Substitutions in a nanobody designed against a fatty acyl-CoA reductase

The target is a fatty acyl-CoA reductase from the 50 kb inversion clade.

Target sequence: MDLGRVQHFLQGTTILIIGATGFLAKVFLEKVLRVQPDIKKLYLLLRASNSDIASQRLQNEVIQTDLFRVLRDKWGKDFDSFISQKVVVVAGDISLENFGLENVNLQNEMLEEIDIIVNFAACTKFHER

Starting nanobody, numbered sequentially along the chain: DVQLVESGGGLVQPGGSLRLSCAASGRTFSKNIMGWFRQAPGKAREFVVAINRGGGTNDAVSLEGRFTISRDNAKNTVYLQINSLRPEDTAVYYCASISMIISLDDIAVSDVDYWGQGTLVTVSS

Backbone model:
């Protein structure tokens, strides 16, 4: 995927990332945050028993990894604030009704805000013509 | 319940310009991605250009930037400016409303929730 071509379209958008257990989803998240810091919000769906555990998984498995070192260096002391402003982790499961989300207020907010869904757990759309 | 009504189609000469309008009903217009598709005689309907709720745009690479979308959320109206018209641009142009897309690069017919009735653009020598 060439994010340079769609970089302008991403400004001010909200994205739901599904299949975030894999390397590709982490690379996508890092690249979007690096090339389009004016993204509105990124929802990251993680399998976890609750939102606190999902937040711990975000920190341990994504944000604190070496993949994000360049982004951490770029933002310095502002990195944690930048991430907290842009990334919302949700505890859920794509195979369940309404993704298995426990927080009704978060579910309603997410459904009203999402412009784009990117699913790394399944085959992405290819040329359909 | 969204209704889309296109206008502004007509006959134009090669090299000319045309501006299409799409009036949308309903207050959900401002939350949706709006777009234009076209269907030439004997061909499948194809993506032309889209604009998200914040004004960011995505256009089909093959159209070489000749097609510009804009939106006026206060008037529930989306516009398509077509420049440097060519005979191959002859098609019925459809306004489209999309609540959510599944792929950044592949805005497709299957993403569209509501279609307009279409407006014919004919480019003749």
């Amino acid at each position: 995927m060439d994010l340079g071509r769609v970089q302008h379209f991403l400004q001010g958008t909200t994205i739901l990332i599904i299949g975030a257990t894999g390397f590709l989803a982490k690379v996508f998240l890092e690249k979007v945050l690096r090339v389009q810091p004016d993204i509105k919000k990124l929802y990251l769906l993680l399998r976890a028993s609750n939102s606190d555990i999902a937040s711990q998984r975000l920190q341990n498995e994504v944000i604190q990894t070496d993949l994000f070192r360049v982004l951490r260096d770029k933002w310095g002391k502002d990195f944690d604030s930048f991430i907290s402003q842009k990334v919302v982790v949700v505890a859920g499961d794509i195979s369940l009704e309404n993704f298995g989300l426990e927080n009704v207020n978060l579910q309603n907010e997410m459904l009203e805000e999402i412009d784009i869904i990117v699913n790394f757990a399944a085959c992405t759309k290819f040329h359909e013509r | 319940d969204v209704q889309l009504v296109e206008s502004g189609g007509g006959l134009v000469q090669p090299g000319g310009s045309l501006r299409l309008s799409c009036a949308a009903s309903g207050r959900t217009f401002s939350k949706n991605i709006m777009g234009w598709f076209r269907q030439a005689p004997g061909k499948a309907r194809e993506f032309v250009v889209a604009i998200n709720r914040g004004g960011g745009t995505n256009d089909a690479v093959s159209l070489e930037g000749r097609f510009t979308i804009s939106r006026d959320n206060a008037k529930n109206t989306v516009y398509l400016q077509i420049n440097s018209l060519r005979p191959e641009d002859t098609a019925v142009y459809y306004c489209a409303s999309i609540s959510m897309i599944i792929s950044l690069d592949d805005i497709a017919v299957s993403d569209v929730d509501y279609w307009g009735q279409g407006t014919l653009v004919t480019v003749s020598s």

All structures and binding outcomes described here are computed predictions rather than measurements.

Round 1. When N58Y+D106S is put into the binder, predicted affinity for the target holds. In CDR2, N58 rests against target F9. The larger tyrosine keeps that contact, reaches target V6, and both packs against and hydrogen-bonds to target R5. Position 106, in CDR3, has no lasting contact as either aspartate or serine. The wider footprint brings no net benefit, and the starting design remains the incumbent.

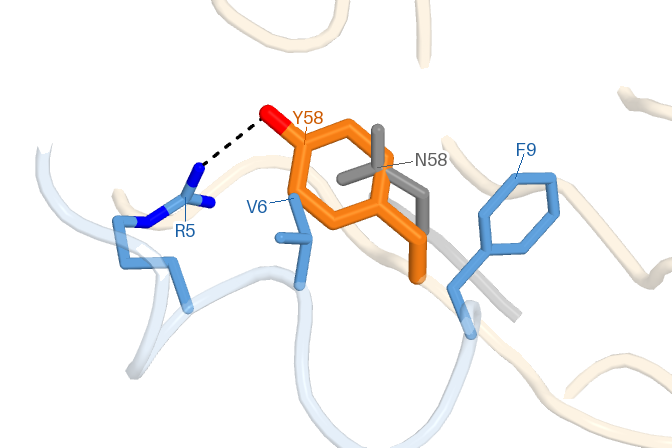
N58Y, with the old side chain in gray, the new one in orange, and target R5, V6 and F9 in blue. In every panel, a dashed line is a polar contact in that particular model; the text counts only contacts that most of the models share.

Round 2. The predicted outcome of I33R+L104T is a large loss of binding. In the incumbent, I33 of CDR1 touches target F9, while L104 of CDR3 sits among target M1, V6, L10, F28 and I116. The variant cannot be placed reliably on the target. Offering charged or polar groups to this nonpolar surface is a likely cause, although the blame cannot be divided between the substitutions.

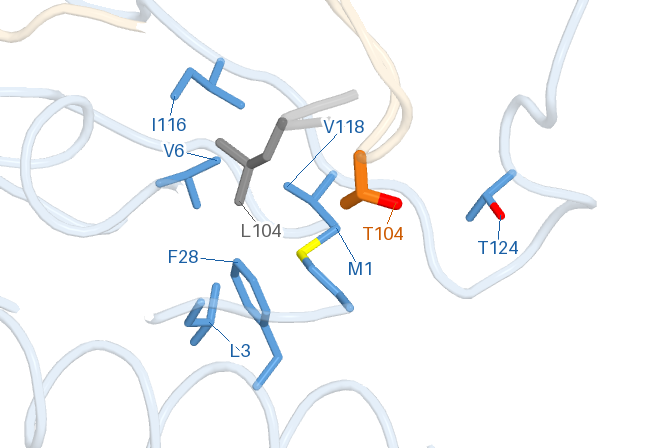
L104T, with the variant superimposed on the incumbent's pose, near target M1, V6, F28 and I116.

Round 3. Applied to this binder, G56P+D111F is predicted to be severely detrimental. G56 of CDR2 only grazes target H8 and F9, and D111 of CDR3 has no steady partner, yet the variant has no dependable binding pose. Such sparse contacts do not explain the loss. Proline may forbid a loop shape that glycine allows, or phenylalanine may disturb CDR3.

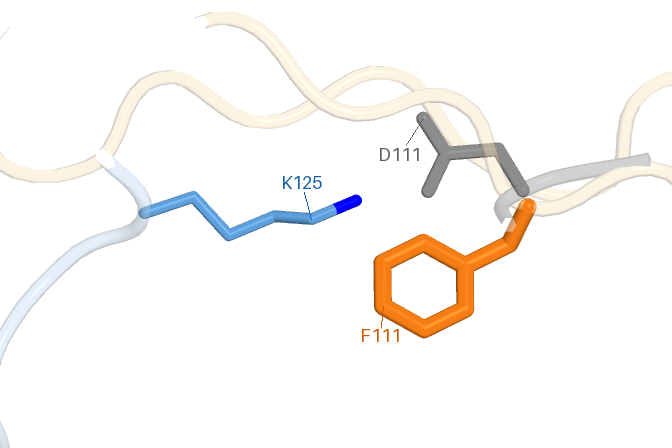
D111F, with the variant superimposed on the incumbent's pose, near target K125.

Round 4. With I102T in the binder, predicted affinity rises. I102 of CDR3 brushes target I117 and V118, and threonine retains only the light touch on I117. Nearby, binder M100 gains packing against target D115, and binder L104 against target F9. The benefit may therefore be indirect, with a smaller, more polar side chain letting its neighbors settle. This variant becomes the incumbent.

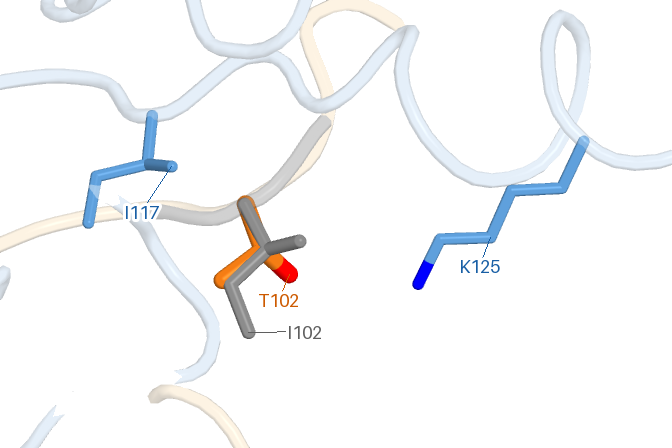
I102T beside target I117 and K125.

Round 5. The computed outcome of G54W+N58L, both in CDR2, is a gain in binding. Where G54 has no stable contact, tryptophan lies against target G12 and T13 and hydrogen-bonds to the G12 backbone. L58 trades the asparagine's hydrogen bond to target R5 for packing against target V6, while staying on F9. Binder L104 and D105 gain backbone hydrogen bonds to target R5, and binder I33 leaves target F9. Either substitution could be responsible, and both are carried forward.

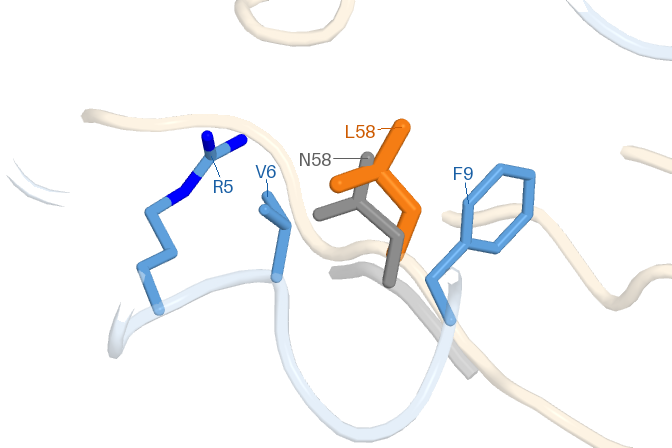
N58L beside target R5, V6 and F9.

Round 6. Applied to the new incumbent, R53N+T102S is predicted to be detrimental. R53 of CDR2 forms a salt bridge with target D115 and a hydrogen bond to the backbone of target E113. The shorter, neutral asparagine still hydrogen-bonds to D115 but gives up both the charge pairing and the reach to E113. Binder S102 grazes target N119 and F120 instead of I117, and binder W54 loses its hold on target G12. The lost salt bridge is a plausible cause, though it is not tested alone.

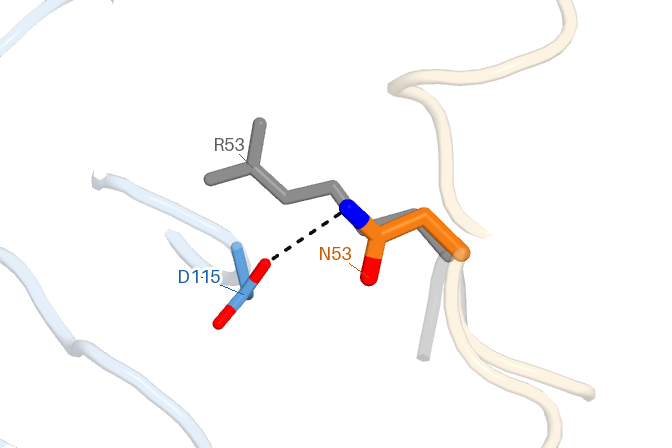
R53N near target D115, with the incumbent superimposed on the variant's pose.

Round 7. When L58N restores the original asparagine, predicted affinity holds. Position 58 releases target V6 but keeps target F9. Binder L104 and D105 lose their backbone hydrogen bonds to target R5, which forms a salt bridge with binder D59 instead. Since leucine appears dispensable, the gain in round 5 probably comes mainly from G54W. The incumbent stays, with L58.

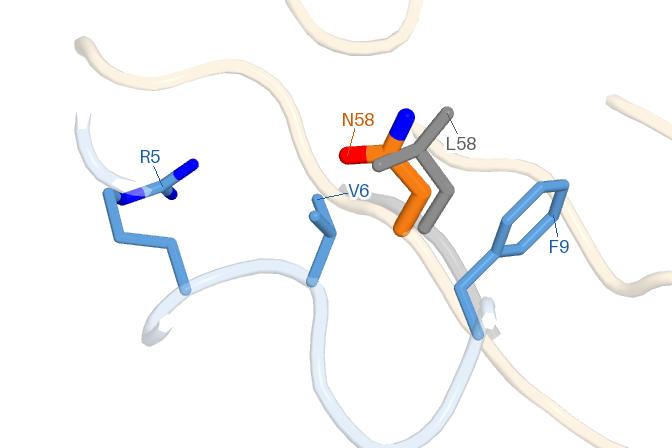
L58N beside target R5, V6 and F9.

Round 8. The modelled outcome of D106V is a loss of binding. Binder D106 only skims target R5, and valine finds no steady partner, so the local contacts explain little. The larger changes lie in CDR2, where R53 loses its hydrogen bond to the target E113 backbone and W54 leaves target G12 to bond with target D115. Serine is tolerated at 106 in round 1, so the trouble may be valine's branched, nonpolar side chain more than the missing charge.

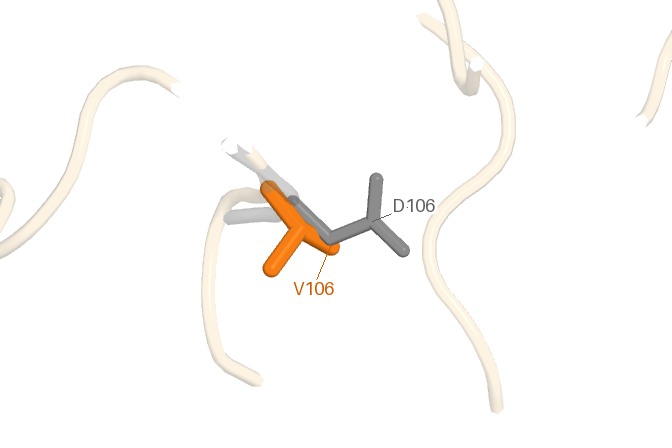
D106V, with the incumbent superimposed on the variant's pose and no target residue near enough to draw.

Round 9. In this binder, T102W+L104K is predicted to be strongly detrimental. Tryptophan turns a light touch on target I117 into real packing. Lysine, however, abandons the leucine's place among target V6, F9, L10, F28 and I116 and lies against target F120. Burying a charge is costly, which probably keeps lysine out of that patch. Together with round 2, this suggests that position 104 needs a nonpolar side chain, although neither round changes it alone.

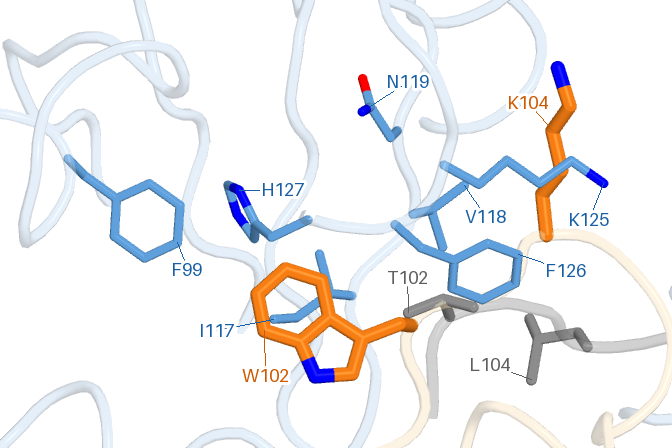
T102W+L104K near target I117, V118, N119 and F126, with the incumbent superimposed on the variant's pose.

Round 10. When N52L goes into the binder, predicted affinity falls sharply. N52 of CDR2 packs against target F9 and hydrogen-bonds to its backbone. Leucine is similar in size and preserves the packing, but its side chain cannot make the bond. Binder W54 also loses target G12, and binder M100 loses target D115. The asparagine's amide thus appears to anchor the loop and position other contacts.

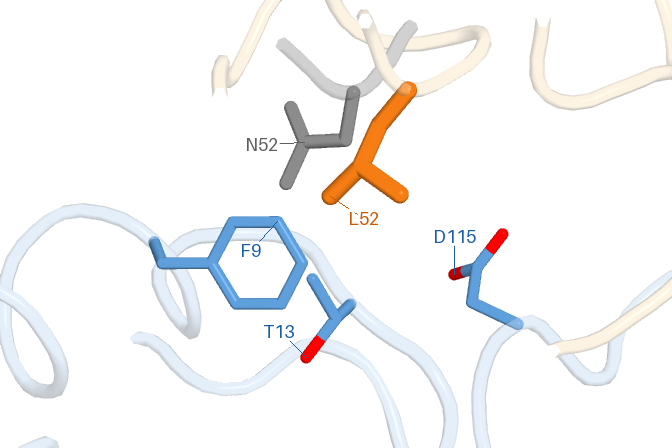
N52L beside target F9, T13 and D115.

Round 11. The predicted outcome of W54K+L104V is a gain in binding. K54 keeps the hydrogen bond to the target G12 backbone and adds a salt bridge to target D115, despite lying near the like charge of target K40. V104 stays in the nonpolar patch, holding target V6 and F28 and adding M1 while releasing F9, L10 and I116. The pose shifts: binder R53 gains a hydrogen bond to the target I114 backbone, and binder I101 gives up target F9 and its backbone pairing with target D115. Better charge pairing and a smaller hydrophobic side chain may both contribute, and the pair enters the incumbent.

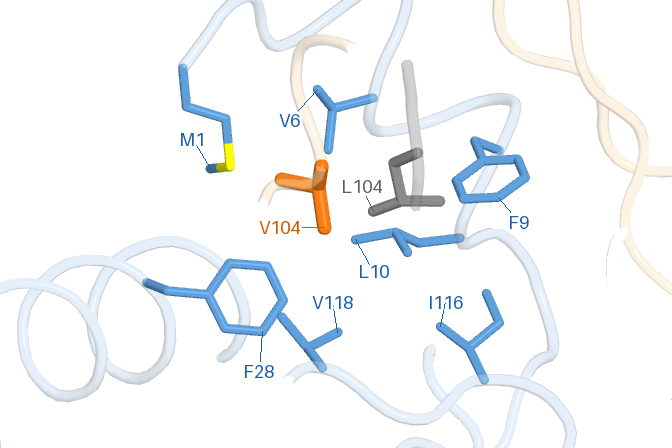
L104V with target M1, V6, F9, L10, F28 and I116.

Round 12. Applied to this incumbent, S99L+S103N is predicted to be neutral. In CDR3, position 99 only brushes target I117 as serine or leucine, and position 103 has no persistent contact in either form. Binder V104 picks up target V118, while binder D106 loses the salt bridge it makes with target R5 in the incumbent. Both substituted positions seem peripheral, and neither change is kept.

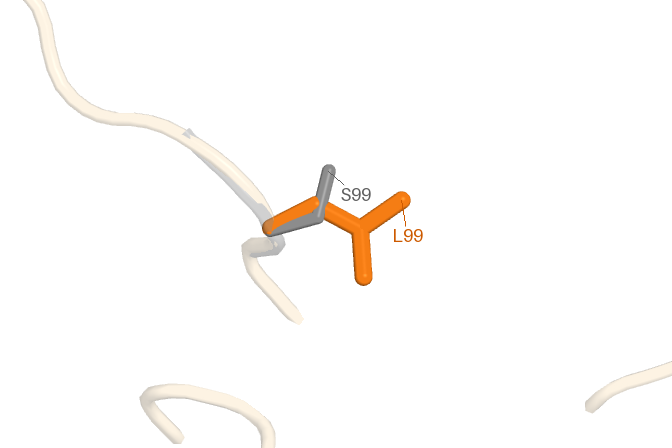
S99L, with no target residue near enough to draw.

Round 13. With M100I in the binder, computed affinity holds. M100 of CDR3 lies across target I18, I117 and N119, and the shorter isoleucine keeps I117 and N119 but not I18. The salt bridge from binder D106 to target R5 again disappears without evident cost. Either nonpolar side chain seems adequate against this strand, and the incumbent retains methionine.

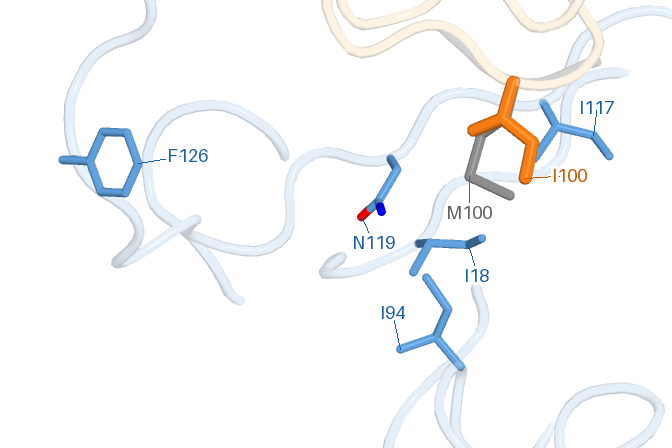
M100I beside target I18, I117 and N119.

Round 14. The expected outcome of T57H is no real change in binding. T57 of CDR2 hydrogen-bonds to target H8, whereas histidine merely skims target R5, H8 and F9. Binder L58 gains target V6, and binder D105 loses target M1. The threonine's bond may be worth little, as is common where water competes for polar groups. The incumbent is unchanged.

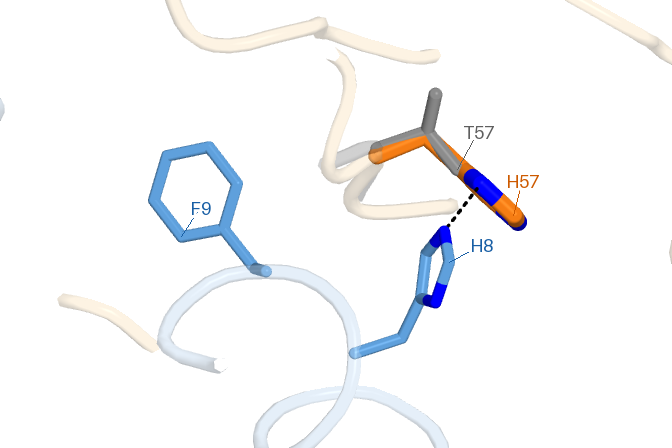
T57H beside target H8 and F9.

Round 15. In this binder, I101F+D106P is predicted to be detrimental. I101 of CDR3 pairs its backbone with target I117 and N119 and packs against target I116 and V118. Phenylalanine preserves the pairing but loses V118, and proline removes the salt bridge to target R5, which turns to binder D59. Binder V104 also slips from target V6 and F28 onto F9. Because the salt bridge is lost harmlessly in rounds 12 and 13, the bulky ring or the rigid proline more likely does harm by displacing the loop.

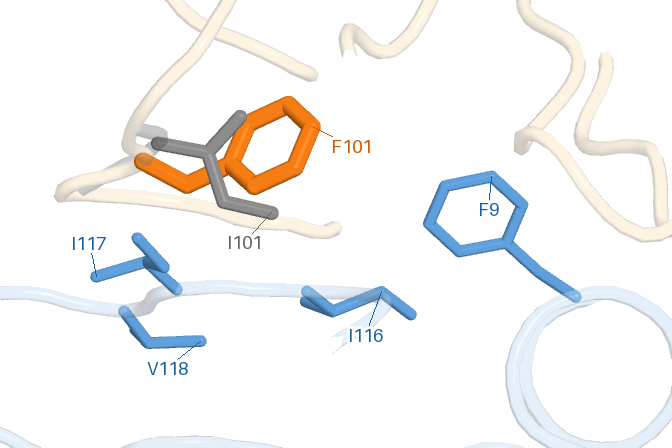
I101F beside target F9, I116, I117 and V118.

Round 16. When D105H is put into the binder, predicted affinity holds. D105 of CDR3 touches target M1, hydrogen-bonds to the target D2 backbone, and bonds through its own backbone to target R5. Histidine keeps only the last of these, while binder D59 gains a salt bridge with target R5. The aspartate's side-chain contacts appear replaceable, but the substitution offers no advantage and is not kept.

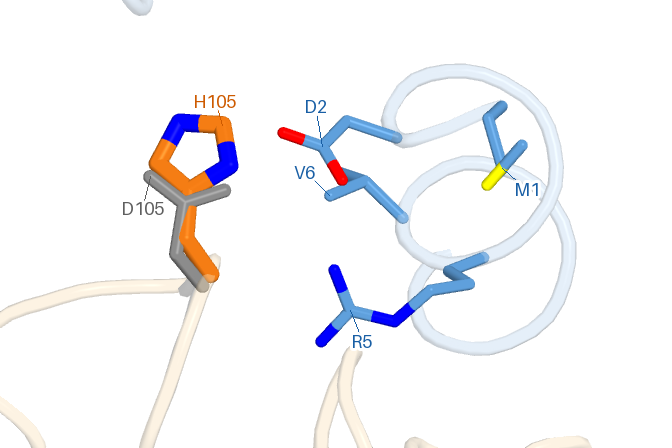
D105H beside target M1, D2, R5 and V6.

The best design overall is the incumbent from round 11, which differs from the start by G54K+N58L+I102T+L104V. It is predicted to bind far better than the starting nanobody, and its interface is modelled with confidence.

Final sequence: DVQLVESGGGLVQPGGSLRLSCAASGRTFSKNIMGWFRQAPGKAREFVVAINRKGGTLDAVSLEGRFTISRDNAKNTVYLQINSLRPEDTAVYYCASISMITSVDDIAVSDVDYWGQGTLVTVSS

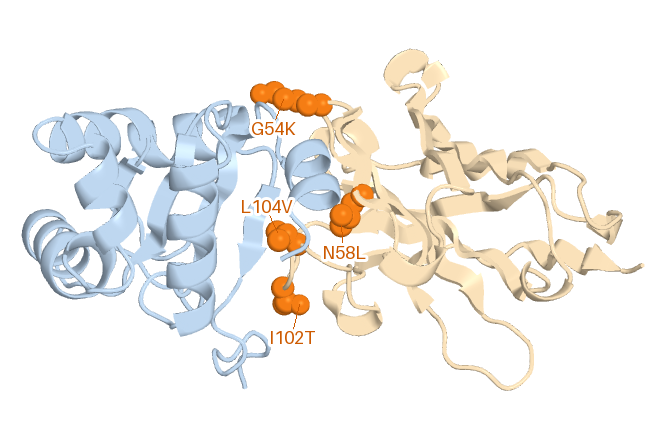
The final complex, with the target in pale blue, the binder in pale orange, and the side chains that differ from the start as orange spheres.

Against this target, the predictions favor a binder that combines polar anchors in CDR2 with nonpolar packing in CDR3. In CDR2, they favor asparagine at 52 to bond with the target F9 backbone, and arginine at 53 to pair with target D115 and reach the backbone from E112 to I114. Position 54 does well with a long hydrogen-bond donor that reaches target G12, and lysine there also engages target D115.

In CDR3, the favored arrangement has I101 paired backbone to backbone with target I117 and N119, flanked by methionine or isoleucine at 100 and threonine rather than isoleucine at 102. Position 104 suits an aliphatic side chain against target V6 and F28, with valine in the best design. Binder positions 57, 58, 99, 103 and 105 tolerate the alternatives tried.

The predictions argue most directly against leucine at binder position 52 and valine at 106. On the evidence of paired substitutions, they also discourage polar or charged residues at 104, arginine at 33, loss of the charge at 53, phenylalanine at 101 or 111, and proline at 56 or 106.